Nanobody side chains at a surface of Endonuclease 4

The nanobody covered a patch of Endonuclease 4 where a long loop ran beside helices. The patch offered charged side chains, exposed backbone, a cluster of hydrophobic residues and the glutamine that ended the modelled chain.

Target sequence: MKHLAAIIDGVEDKSRVGVCIDTCHAFAAGYDLRTEEDCQKTFKELGDVVGFNYLRGMHLNDAKSEFGSRVDRHHSLGEGNIGKTVFSYIMRDERFDNIPLILETVNPDIWAEEIAWLKAQQ

Starting nanobody: EVQLVESGGGLVQAGGSLRLSCAASGFTVGDYLMGWYRQAPGKQRVVVASINDGGTPYYSNSVKGRFTISRDNAKNTVYLQMNSLKPEDTAVYYCAKLVVNSSVFFFTIRRYWGQGTQVTVSS

A model of the two together, with the target as the first chain:
Amino acid sequence: MKHLAAIIDGVEDKSRVGVCIDTCHAFAAGYDLRTEEDCQKTFKELGDVVGFNYLRGMHLNDAKSEFGSRVDRHHSLGEGNIGKTVFSYIMRDERFDNIPLILETVNPDIWAEEIAWLKAQQ
Amino acid sequence: EVQLVESGGGLVQAGGSLRLSCAASGFTVGDYLMGWYRQAPGKQRVVVASINDGGTPYYSNSVKGRFTISRDNAKNTVYLQMNSLKPEDTAVYYCAKLVVNSSVFFFTIRRYWGQGTQVTVSS
């Protein structure tokens, strides 16, 4: 988070800069997402350090890798080490409204099922 | 035109109960995810409870077991029954309609809001 904030501060016209956050990469980087409380802490830090006004999209995926491992391996939503709670949290938090929420999965054959599951969590 | 009108807020003592109503027009509440959100002064607006088009409820951990969301499709109205109220429940309560717009592998979320109703819980 801090290096994203530093990059944004160095940009002359901040209206032309944004970030995209990936749930699997964030988890592997040590931002816990496994419980509602963990999500609250992680996304509070995103808001405090980067700011939601710079958030332009989210990549929704799950992790095979362990928390804080720095190894990024994607799983289908809810089938990895993060679980389903973070995706339901994002669906219910208005700070993620009106930005692209992008599905990145290791199994494209089940993308329609993943979309249906996300809609049901709303 | 989508309209959401909240009512039923007020001042209540801790341990008391209130029932909020959200009267909707311009759409059928049973066809959409409907939710109750709240915003305390200086805080972000956060979900309290929701009910999807299949009638399945969700509750945040802070209200689970104390609050009940329901709907009456004949009156096109969503309710929030709030029991065992605490001072930390003090907030403006908003009704919301959630619309999910999807394409191939991404989607966006849009929420339509009412004007809110104040709930104040005194100790």

Every structure and binding effect described here was predicted by computation, not measured. Numbering is sequential along each chain and follows no antibody scheme. Each mutant was made from, and compared with, the best design so far, called the incumbent.

The first mutant was F105L/T108V, in the binder's CDR3. F105 had rested against target W111, while T108 only grazed target I99 and P100. The pair scored about level with the starting design, which stayed the incumbent. L105 still met W111 and V108 touched target N98, suggesting that the W111 contact did not require an aromatic partner.

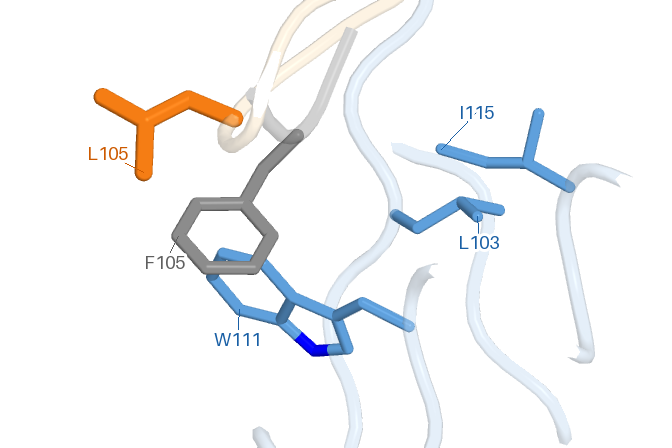
F105L is shown with the old side chain in gray, the new one in orange, and target L103, W111 and I115 in blue. Dashes in these pictures mark polar contacts in a single prediction; the text counts only contacts that most of the models share.

Y58W/R111N changed a CDR2 tyrosine that lay against target R92 and a CDR3 arginine with several partners. R111 had hydrogen-bonded to the backbone of target M91, formed a salt bridge with D97, and touched R92 and E94. This mutant ranked worse. It could not be placed reliably on the target, so no contacts explained the drop, and neither mutation could be singled out.

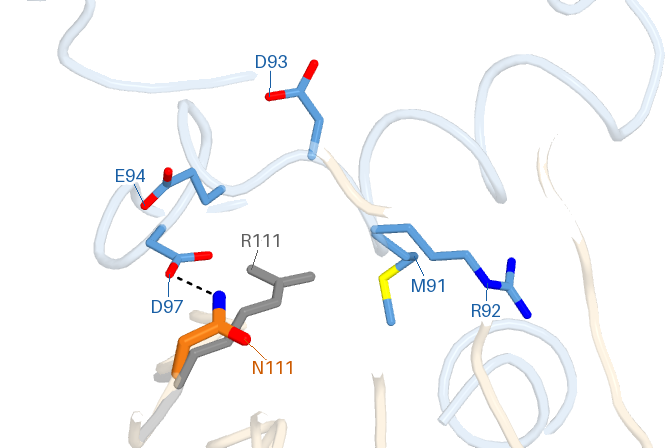
R111N is shown beside target residues M91 to E94 and D97.

R111K altered that arginine alone, keeping a positive charge for target D97. It scored below the incumbent, again with an uncertain binding geometry. Charge alone was apparently insufficient, perhaps because arginine's branched guanidinium group can bridge a carboxylate and a backbone carbonyl more readily than lysine's single amine.

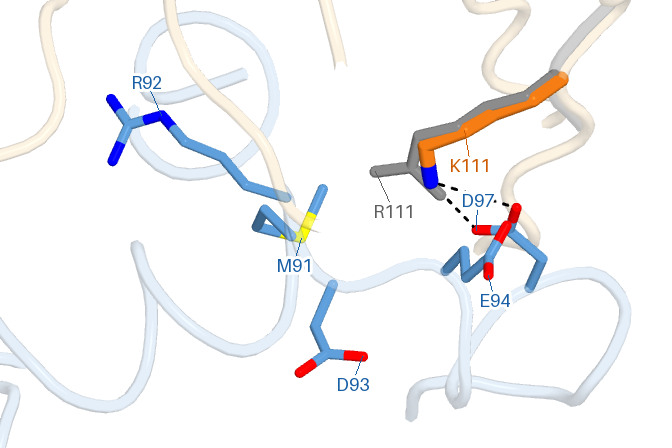
R111K appears with target M91, R92, E94 and D97.

L98H replaced a CDR3 leucine that leaned on target Q122. The mutation was predicted to boost binding greatly, and this mutant became the incumbent. H98 hydrogen-bonded to Q122, so a polar partner probably suited that glutamine better than a hydrocarbon did. Among other shifts, binder S50 gained a hydrogen bond to the Q122 backbone, while binder Y37 lost one to the backbone of target R92.

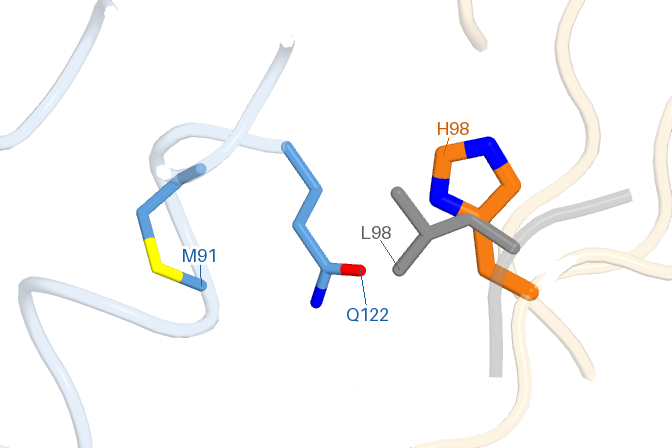
L98H is shown near target M91 and Q122.

S102W/V104F enlarged two CDR3 residues. S102 had hydrogen-bonded to target K119, and V104 had brushed target W111 and I115. The result ranked far worse. W102 lay against I115 and K119 without the hydrogen bond, F104 scarcely reached I115, and binder V100 lost its contact with K119. The added bulk may have unsettled the loop.

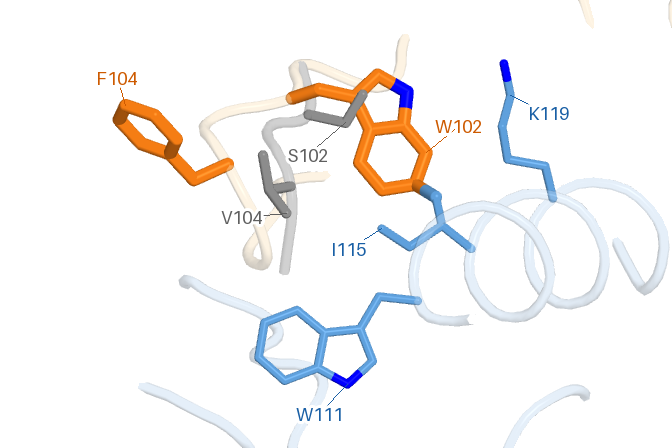
S102W/V104F appears with target W111, I115 and K119.

S50G removed the CDR2 hydroxyl that bonded to the backbone of target Q122. This mutant scored far below the incumbent. Glycine made no lasting target contact, and binder R111 lost a backbone hydrogen bond to target D97. The serine's bond probably helped anchor the end of the target chain, although glycine's flexibility could also have mattered.

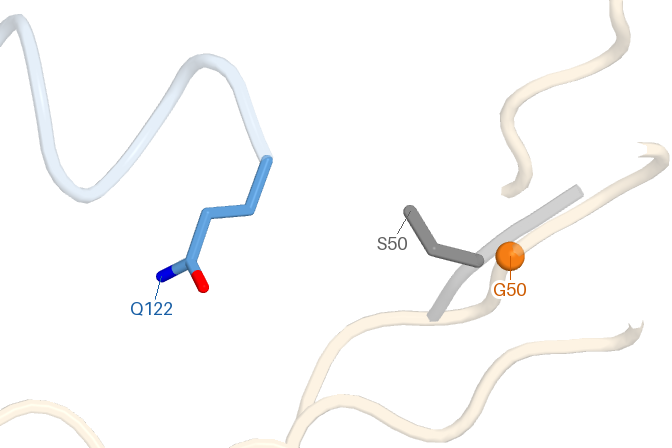
S50G is shown beside target Q122.

F105N put a small amide in place of the ring that touched target W111, at a position whose backbone paired with that of target L103. It ranked better and was carried forward with H98. N105 kept both interactions and added a side-chain hydrogen bond to the L103 backbone, while binder V104 settled against W111. The extra bond likely reinforced the pairing of the two chains.

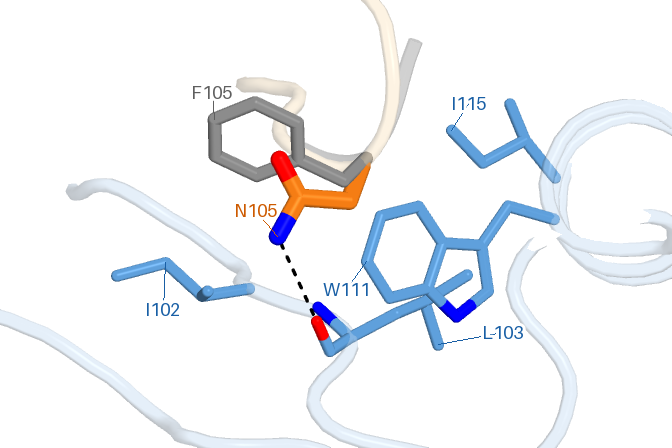
F105N appears with target I102, L103, W111 and I115.

S103I/N105L exchanged that asparagine, along with a serine that skimmed target I115, for aliphatic residues. Together they were predicted to diminish binding sharply. Binder I103 found no stable partner. L105 touched target L103 and W111 and kept the backbone pairing, but the side-chain hydrogen bond and the contact of binder V104 with W111 disappeared. Those losses were a plausible cause, though S103I may have contributed.

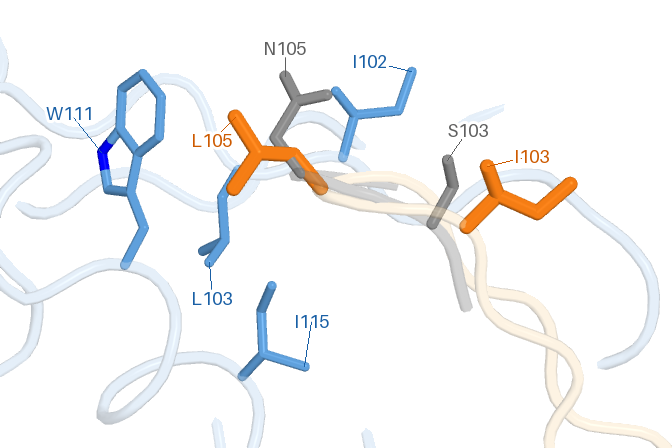
S103I/N105L is shown near target I102, L103, W111 and I115.

S50L placed a larger, nonpolar side chain where serine bonded to the backbone of target Q122. The mutant ranked far worse, and no dependable model of its complex emerged. Taken with S50G, this suggested that the position needed a side chain both small and able to hydrogen-bond.

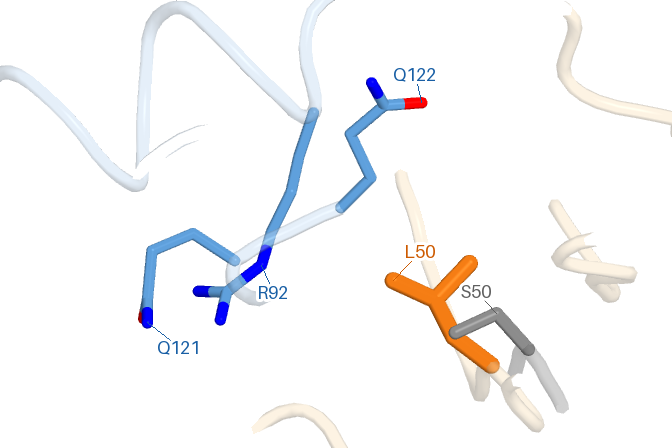
S50L appears with target R92, Q121 and Q122.

In S102R/F106Y, the serine being replaced had only glancing contact with target I115 and K119, and the phenylalanine sat against target I102. The combination scored below the incumbent. R102 reached I115 and Y106 stayed on I102, so the contacts offered no clear explanation. Repulsion between R102 and target K119 was one possibility.

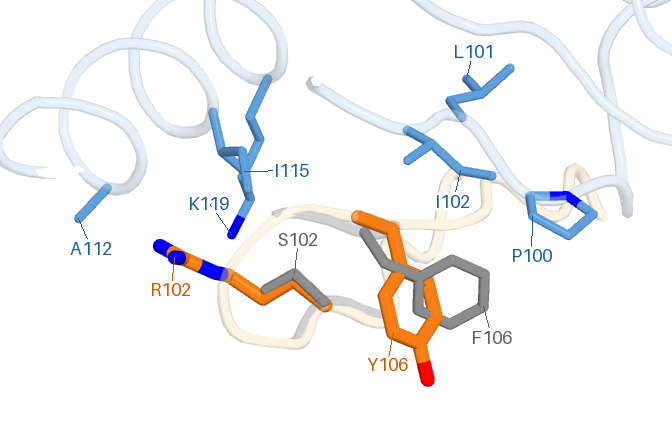
S102R/F106Y is shown with target residues including P100, I102, I115 and K119.

Y58S took away the ring that lay against target R92. Predicted binding was essentially unchanged, and the incumbent kept its tyrosine. S58 made no persistent contact with the target, which implied that the ring's visible contact had contributed little.

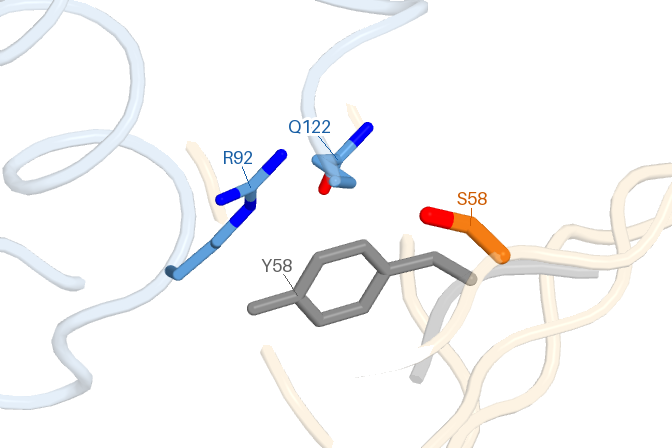
Y58S appears near target R92 and Q122.

R111H shortened the residue that linked the backbone of target M91 with the carboxylate of D97. It ranked worse. H111 hydrogen-bonded to D97 but lost the salt bridge and the M91 bond, and binder H98 lost its bond to target Q122. Histidine is mostly uncharged at neutral pH, so this result and R111K together pointed to a need for both arginine's charge and its shape.

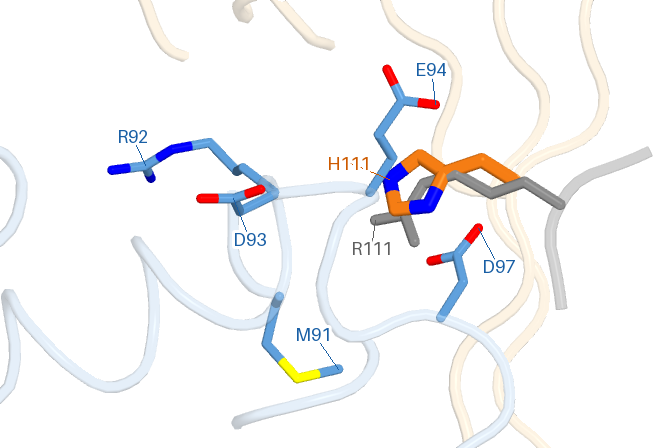
R111H is shown beside target M91, R92, E94 and D97.

N105E substituted an acid for the amide that bonded to the backbone of target L103 and touched W111. The change was predicted to diminish binding. E105 retained the backbone pairing and the W111 contact, but not the side-chain bond. Glutamate is longer than asparagine and, when charged, cannot donate a hydrogen bond from its side chain, and either difference could have accounted for the loss.

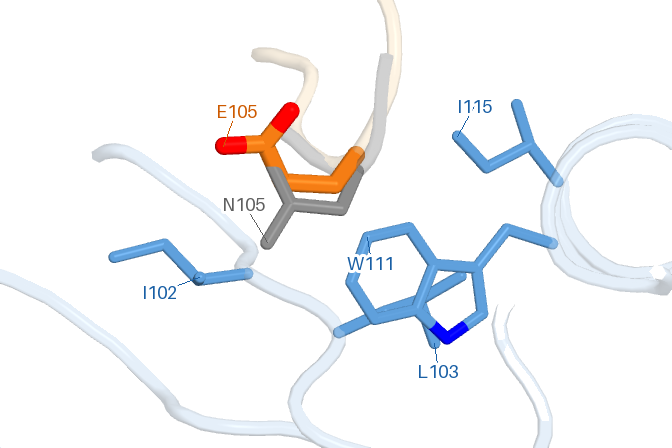
N105E appears with target I102, L103, W111 and I115.

Y58F/N105I removed polar groups from the tyrosine on target R92 and the asparagine bonded to target L103. This mutant scored far below the incumbent. F58 still touched R92, while I105 lay against L103 and W111 with only the backbone pairing left of its hydrogen bonds. Because position 58 had tolerated serine, N105I was the likelier cause, though it was not tested alone.

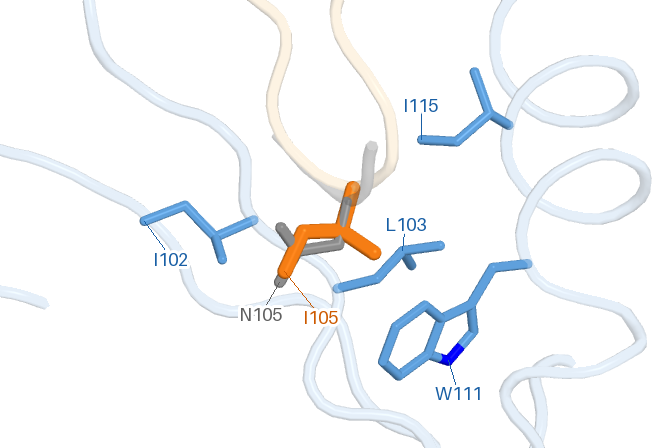
N105I is shown beside target I102, L103, W111 and I115.

H98S/F107L made two CDR3 residues smaller. H98 had touched and hydrogen-bonded to target Q122, and F107 had nestled among target L60, M91, L101 and L118. The mutant ranked better and became the incumbent. S98 preserved the Q122 bond. L107 traded L60 for target I115 and kept the backbone pairing with L101, and binder Y37 regained its bond to the backbone of target R92. Smaller side chains may have let the loop seat more comfortably, but neither mutation could be credited separately.

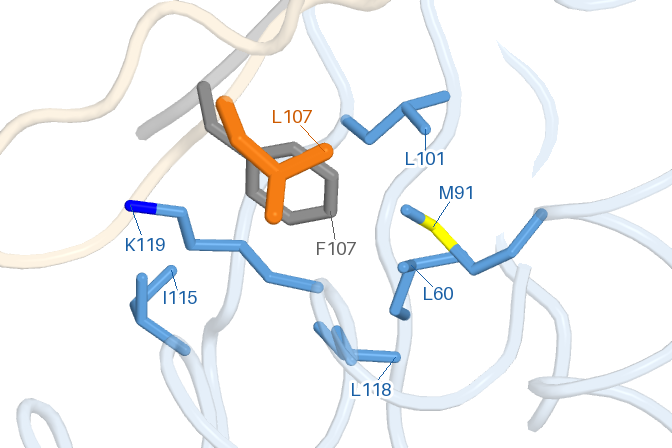
F107L appears among target L60, M91, L101, I115, L118 and K119.

The best design overall therefore carried L98S/F105N/F107L, and it ranked far better than the start, with a confidently predicted interface.

Its sequence: EVQLVESGGGLVQAGGSLRLSCAASGFTVGDYLMGWYRQAPGKQRVVVASINDGGTPYYSNSVKGRFTISRDNAKNTVYLQMNSLKPEDTAVYYCAKSVVNSSVNFLTIRRYWGQGTQVTVSS

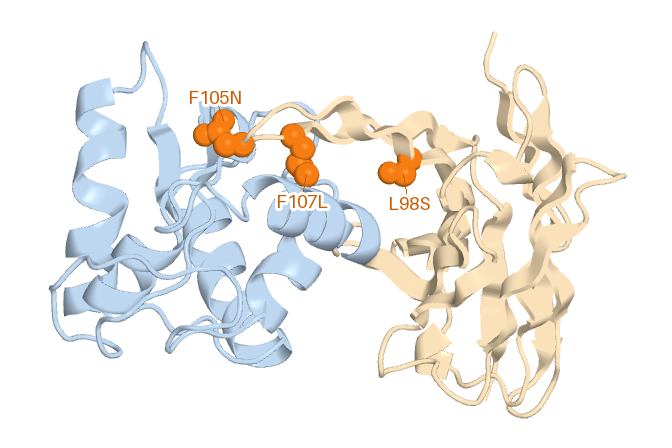
The whole final complex is shown with the target in pale blue, the binder in pale orange, and side chains that differ from the start as orange spheres.

For this target, the predictions favored a CDR3 whose backbone at positions 105, 107 and 109 paired with target L103, L101 and N98, with hydrophobic side chains at 107 and 109 against target M91 and L101. Around that core they favored specific polar residues: asparagine at 105 for the L103 backbone, arginine at 111 for M91 and D97, and serine at 50 with a hydrogen-bonding residue at 98 for Q122. Binder position 58 could do without its ring. The changes to avoid were replacing S50 or R111, even conservatively in the case of the arginine, and giving up N105 for an acidic or hydrophobic residue. Bulky residues at binder positions 102 to 104 also looked unfavorable, although that evidence came only from double mutants.